Client: The target is a bacterial GIY-YIG domain-containing protein: MFRHFYVYIIGNRNLTLYIGVTSNLVKRLFEHKNELVEGFSSKYKLHNLFYFEVFESVDEAIKREKQLKNWHREWKLNLIKKINPEFKDLYSEII

The starting antibody Fv, with heavy (HC) and light (LC) chains each numbered sequentially, is: VH: QVQLVQSGAEVKKPGASVKVSCKAFGYSFFVSLVHWVRQAPGQGLEWVGWIFPATGQANYAQKFQGRVTMTRDTSISTAYMELSRLRSDDTAVYYCARYLIAKTALDIWGQGTMVTVSS VL: DIQMTQSPSSVSASVGDRVTIACRASESVYDFLNWYQQRPGKAPQLLIYAASSLQSGVPSRFSGSGSGTDFTLTINSLQPEDFATYYCQQSYRLPYTFGGGTKLEIK

Here is the predicted structure of the unmutated complex.
């Protein structure tokens, strides 16, 4: 049983964004980068990790994911900019 | 080069508080959890808690809940651990360490900060 | 909390010997088991992660094995610099817990 849950934001160079939740961030990002997750992220080539948050409760993680999905695009961009103003792919930093 | 550098040794009286700092070099401070682990003289390692620098979220071992506070200042890549209401059995070396998600392990450790609590 | 039991608590061995250290978890931690080396007066250093994966820069004479509840650290051809205390640690569930340590003395 996993004790960490992650709410993450991925995107592409046009800053098209996708919000997800997972118990295994590294594996999920690998899946996105190889387009193994059908849907929006594979359609728009959303391969870059821009931001994430850590949770000990799956219920709190799901609540946060839903909250972020309802945010205006500019609010999501501002959230990312606080810690990643250059929109670098953070994947190499967690592996 | 990647490293964590901690503040110097502290001597405190029972009832006081101590705040230990941990400055990160050579990696993106905000994306890696910083864990705190202590070691009483001649004893093993005991997990205290972690902080996620990006959001400031922290999680503490039950034993320290209510007495420990973990904070950070991302502008200077520094994490802090404050332990209040000190007692003699809090005498220990306090380490900060980087948690690397892919390894699920503490791969870089600070040099440690000795905190001595005595009357 | 998951209890980690290490044995032996200390061992004396000669340069060139093979040394094994055991670690047992009170419940399955799968492969979320790490090994650290702590030389006297120094901070711990990561040796092995994910039960058997060697940390970068660690000599190949170190190896880890096991899964679930029973784990082993092996040092082949013991060297003088391997004088240290070794700790296992589970990273499966908070709070993270460490074994009691094994002090390795070189004769």
């Amino acid at each position: 049983m996993f004790r960490h849950f992650y709410v993450y934001i991925i995107g592409n160079r046009n800053l098209t964004l996708y919000i997800g939740v997972t118990s295994n961030l590294v594996k999920r990002l690998f899946e996105h980068k190889n387009e193994l997750v059908e849907g929006f992220s594979s359609k728009y080539k959303l391969h870059n990790l821009f931001y994430f948050e850590v949770f000990e409760s799956v219920d709190e993680a799901i609540k946060r994911e839903k909250q972020l999905k309802n945010w205006h695009r500019e609010w999501k961009l501002n959230l990312i900019k606080k810690i990643n103003p250059e929109f670098k792919d953070l994947y190499s930093e967690i592996i | 080069q990647v490293q964590l550098v901690q503040s110097g040794a502290e001597v405190k009286k029972p009832g006081a508080s101590v705040k230990v700092s941990c400055k990160a070099f050579g990696y993106s401070f905000f994306v890696s959890l910083v864990h705190w682990v202590r070691q009483a003289p001649g004893q093993g390692l005991e997990w205290v808690g972690w902080i996620f620098p990006a959001t400031g979220q922290a999680n503490y071992a039950q034993k320290f809940q209510g007495r420990v506070t973990m904070t950070r200042d991302t502008s200077i890549s520094t994490a802090y651990m404050e332990l209040s209401r000190l007692r003699s059995d809090d005498t220990a070396v306090y380490y900060c360490a980087r948690y690397l998600i892919a390894k699920t392990a503490l791969d870089i450790w600070g040099q440690g900060t000795m905190v001595t609590v005595s009357s | 909390d998951i209890q980690m039991t290490q044995s032996p608590s200390s061992v004396s061995a000669s340069v060139g010997d093979r040394v094994t250290i055991a670690c047992r978890a009170s419940e399955s931690v799968y492969d979320f088991l790490n090994w650290y080396q702590q030389r006297p007066g120094k901070a711990p250093q990561l040796l092995i992660y994910a039960a058997s994966s060697l940390q970068s820069g660690v000599p190949s004479r170190f190896s880890g094995s096991g899964s679930g509840t029973d784990f082993t650290l092996t040092i082949n051809s013991l060297q003088p610099e391997d004088f240290a205390t070794y700790y296992c640690q589970q990273s499966y569930r908070l709070p993270y817990t460490f074994g009691g340590g094994t002090k390795l003395e070189i004769k």

Consultant: All structures and binding outcomes here are computed predictions, with no measurements behind them.

Client: Is LC Y96F predicted to strengthen or weaken binding?

Consultant: Neither; predicted binding stays about the same. In CDR-L3, Y96 hydrogen-bonds to target H4. Phenylalanine lacks the hydroxyl and makes no lasting contact, so that bond seems dispensable. The starting design remains the reference.

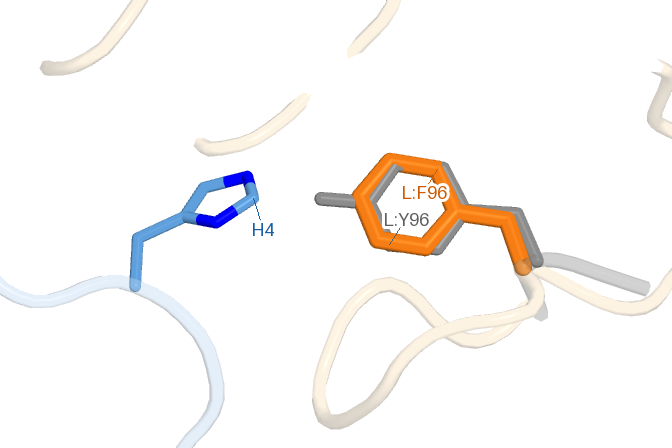
LC Y96F near target H4, with the old side chain gray, the new one orange and target residues blue. In every panel, a dashed line is a polar contact in that particular model; the text goes by what most predictions agree on, which may be fewer bonds.

Client: I'm deciding whether to order HC S28L. Does it bind better or worse than the reference?

Consultant: Better, by prediction, and it becomes the reference. Both residues at this CDR-H1 position rest against target E93 and hydrogen-bond to it through the backbone. Leucine offers more nonpolar surface, but the unchanged contacts don't explain the gain.

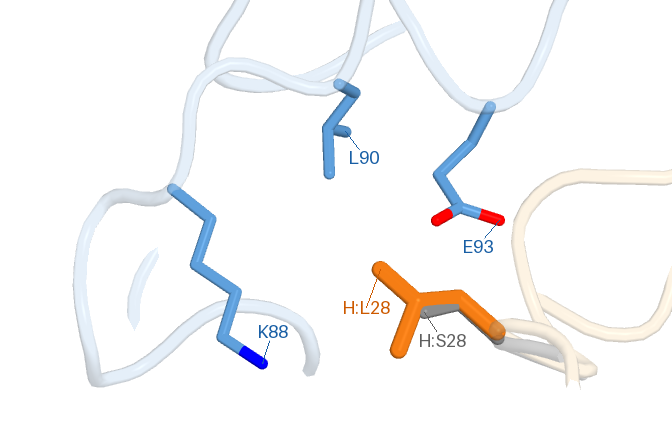
HC S28L with target K88, L90 and E93.

Client: Pick the word for HC A102Y's binding: stronger or weaker?

Consultant: Much weaker, as modelled. A102 in CDR-H3 makes a backbone-to-backbone hydrogen bond with target I94 and lies against I95. The tyrosine variant can't be placed reliably, so crowding by its ring is only a possible explanation.

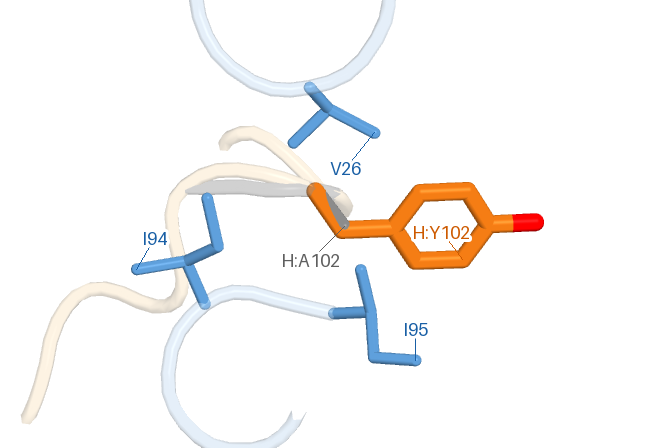
HC A102Y with target V26, I94 and I95.

Client: Would HC Q57R tighten or loosen the grip?

Consultant: Neither is expected. In CDR-H2, glutamine only grazes target V54. Arginine forms salt bridges with target E56 and E60, and HC T55 picks up target E53. The cost of stripping water from the paired charges may cancel their attraction.

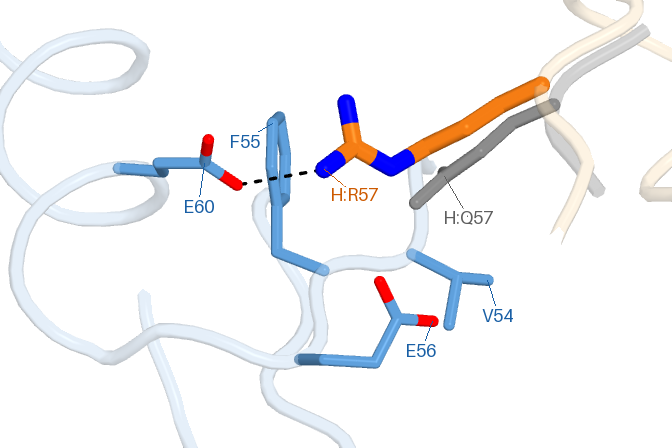
HC Q57R with target V54, E56 and E60.

Client: Suppose LC F32Y were present. Would this be a poorer binder?

Consultant: No, it's predicted to be about as good. Neither ring at this CDR-L1 position keeps hold of the target. Elsewhere, HC Q57 gains a hydrogen bond to the target's V54 backbone, without evident benefit.

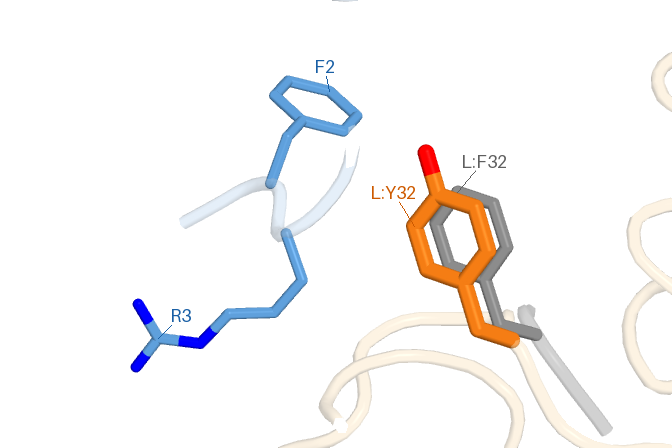
LC F32Y with target F2 and R3.

Client: Is HC L28R predicted to strengthen or weaken binding?

Consultant: To weaken it greatly, so leucine stays. Arginine keeps the contacts with target E93 and also reaches K88 and L90. That puts its positive charge beside the target's lysine, and repulsion plausibly outweighs the added packing.

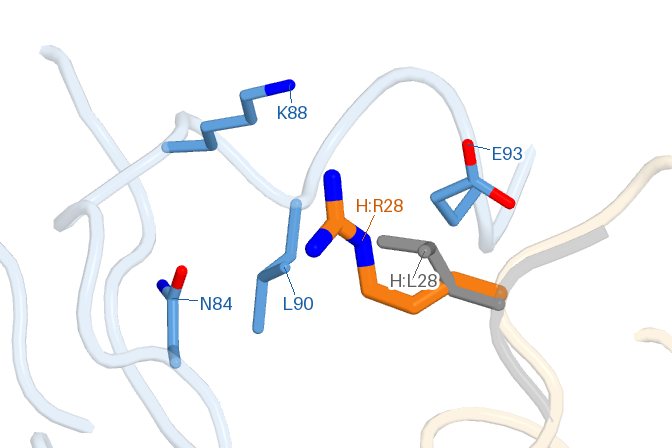
HC L28R with target N84, K88, L90 and E93.

Client: If I order HC F52H, should I expect better or worse binding?

Consultant: Expect about the same. The CDR-H2 phenylalanine sits against the target's own F52 and V54. Histidine keeps target V54 and trades F52 for E53, so a smaller, more polar ring appears acceptable.

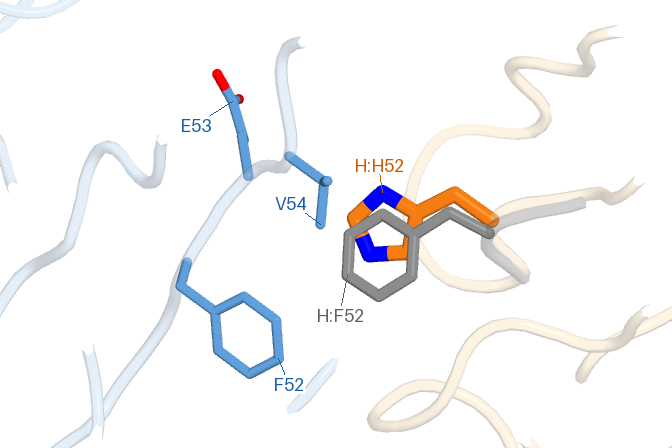
HC F52H with target F52, E53 and V54.

Client: Stronger or weaker for HC F30W?

Consultant: About equal in the prediction. F30 in CDR-H1 covers target I83, N84 and L90. Tryptophan keeps these and adds a hydrogen bond to the I83 backbone, yet the larger ring and its bond bring no apparent advantage.

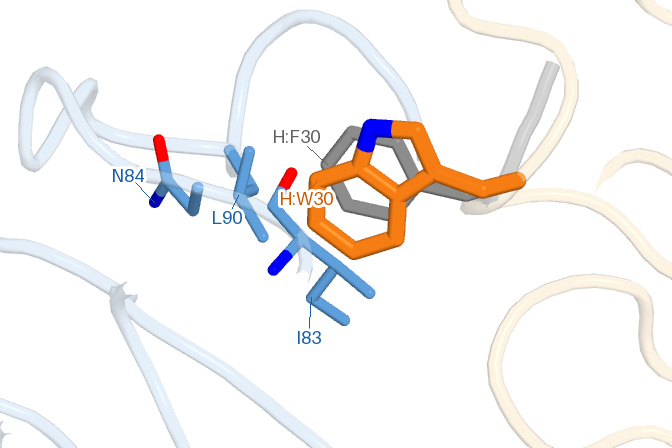
HC F30W with target I83, N84 and L90.

Client: Would LC L94Y tighten or loosen the hold?

Consultant: Neither, as computed. Leucine in CDR-L3 just brushes target E56, while tyrosine packs against E56 and H4 and hydrogen-bonds to H4. HC N59 also meets target E56, but HC W50 loses target H4, so gains and losses may balance.

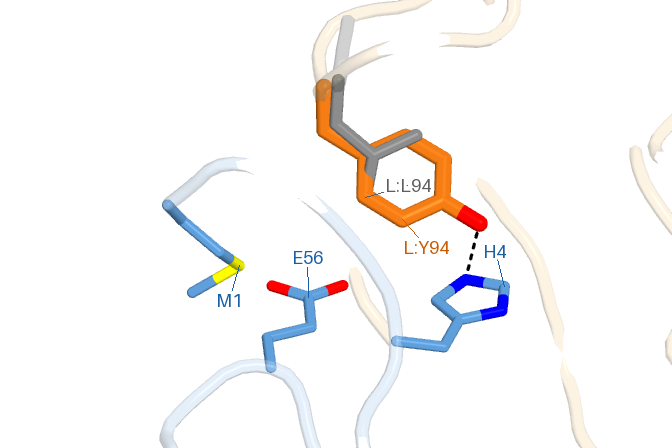
LC L94Y with target M1, H4 and E56.

Client: With HC F52P, would the binder be poorer?

Consultant: No, modelled binding holds about level. Proline gives up the ring's contacts with target F52 and V54, while HC W50 gains packing against V54, possibly compensating. As in the histidine round, phenylalanine looks replaceable here.

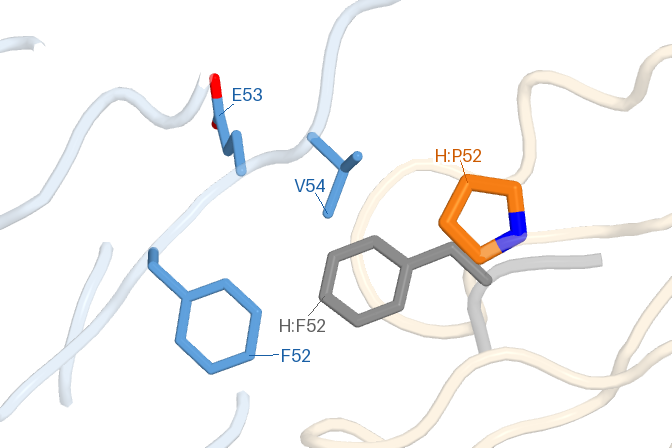
HC F52P with target F52, E53 and V54.

Client: Is LC R93G predicted to strengthen or weaken binding?

Consultant: Neither; the prediction hardly moves. This CDR-L3 arginine has no persistent target contact in the reference, and glycine only skims target R3. There is probably little to lose by removing the side chain.

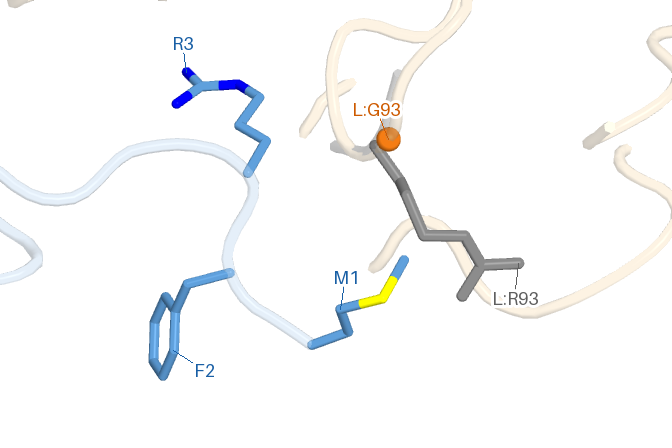
LC R93G with target M1, F2 and R3.

Client: I'm considering ordering HC A102E. Better or worse than the reference?

Consultant: Predicted to be about the same. Glutamate preserves the backbone bond to target I94 and the packing against I95, and reaches V26. HC Q57 also bonds to the target's V54 backbone. A flexible side chain may fit where tyrosine's rigid ring doesn't.

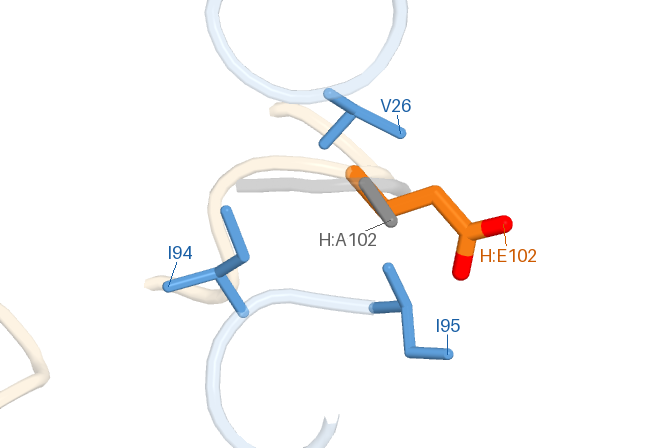
HC A102E with target V26, I94 and I95.

Client: Which word fits HC F30V: stronger or weaker?

Consultant: Stronger, as predicted, and it joins HC S28L in the reference. Valine keeps target I83 but lets go of N84 and L90. HC V31 also loses target L90, while HC A54 gains target I83. A compact side chain may let these loops settle better than either aromatic ring does.

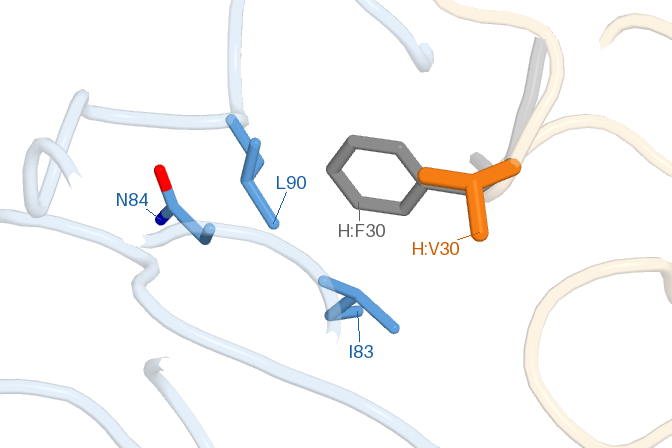
HC F30V with target I83, N84 and L90.

Client: Would HC A54G tighten or loosen the grip?

Consultant: Likely neither, going by the prediction. Removing this CDR-H2 methyl group reduces packing against target I83 to a faint touch, while HC Q57 gains its bond to the target's V54 backbone. The alanine contact alone therefore seems unlikely to explain the previous round.

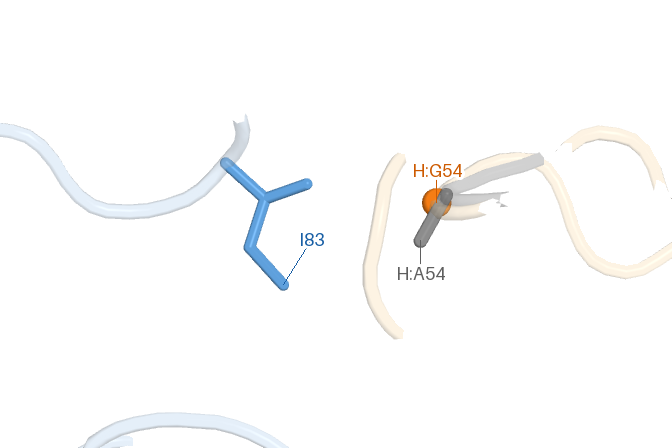
HC A54G with target I83.

Client: Suppose it carried LC Y96L. Would it bind more poorly?

Consultant: No, it's expected to do about as well. Tyrosine is only marginally in contact with target H4 in this reference, and leucine has no stable partner, while HC T55 gains target E53. Even the ring appears optional.

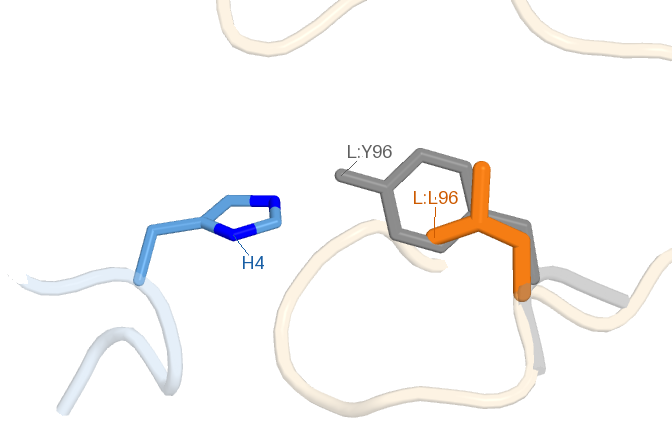
LC Y96L with target H4.

Client: Is LC L94S predicted to strengthen or weaken binding?

Consultant: Predicted to strengthen it, so the edit is carried forward. In the current reference, leucine presses against target E56, which serine scarcely reaches. Withdrawing a greasy group may leave that carboxylate freer for polar partners. Tyrosine, which brought no gain earlier, kept bulk against it.

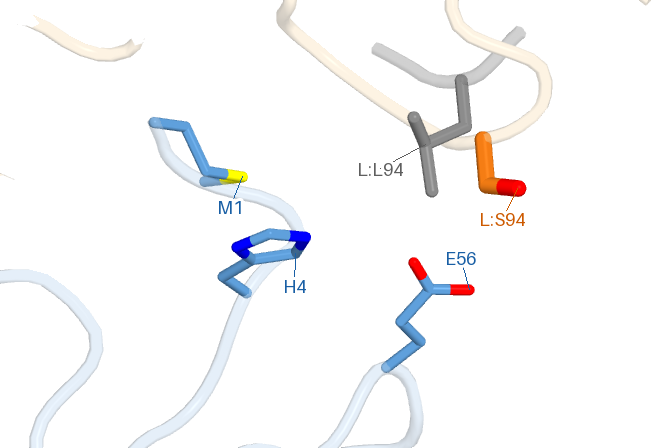
LC L94S with target M1, H4 and E56.

Client: Before I order HC I101Y, is it better or worse?

Consultant: Neither; computed binding is about equal, and isoleucine stays. Both CDR-H3 residues nestle against target Y6, F52 and I94, and with tyrosine, HC A102 also touches target V26. This hydrophobic patch seems to accept either shape.

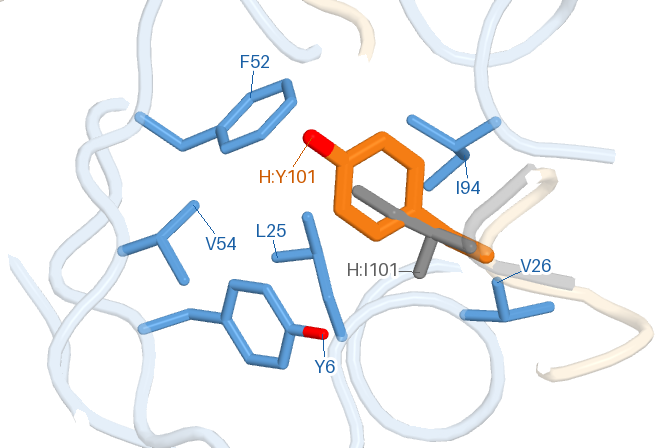
HC I101Y with target Y6, V26, F52 and I94.

Client: Which design ranks best overall?

Consultant: The one combining HC S28L, HC F30V and LC L94S. It is predicted to bind far better than the start, with a confidently modelled interface. Its sequence is: VH: QVQLVQSGAEVKKPGASVKVSCKAFGYLFVVSLVHWVRQAPGQGLEWVGWIFPATGQANYAQKFQGRVTMTRDTSISTAYMELSRLRSDDTAVYYCARYLIAKTALDIWGQGTMVTVSS VL: DIQMTQSPSSVSASVGDRVTIACRASESVYDFLNWYQQRPGKAPQLLIYAASSLQSGVPSRFSGSGSGTDFTLTINSLQPEDFATYYCQQSYRSPYTFGGGTKLEIK

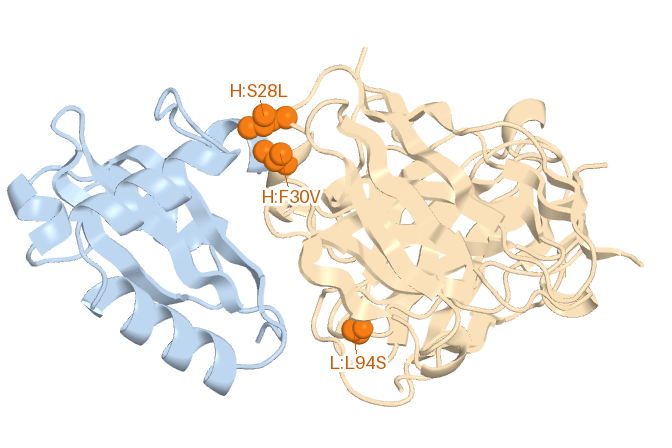
The whole final complex, with the target pale blue, the binder pale orange and side chains that differ from the start as orange spheres.

Client: What does this target want from a binder?

Consultant: The predictions favor a hydrophobic core built on CDR-H3. HC L100 meets target I94 and I95, HC 101 offers isoleucine or tyrosine to target Y6, F52 and I94, and the HC A102 backbone bonds to target I94. In CDR-H1, they favor leucine at HC 28 beside target E93 and compact valine at HC 30 against target I83, with HC V31 on target F52. HC L100 and V31 are never varied, so their roles rest on contacts alone.

Near target E56, they favor small, polar serine at LC 94. In the best design, HC W50, HC N59 and LC Y96 all hydrogen-bond to that glutamate.

They argue against a positive charge at HC 28, near target K88, and a bulky ring at HC 102. HC 52, 54 and 57 and LC 32, 93 and 96 tolerate the edits tried. Added hydrogen bonds or salt bridges don't by themselves ensure better predicted binding, and at HC 30 and LC 94 the smaller side chain ranks higher.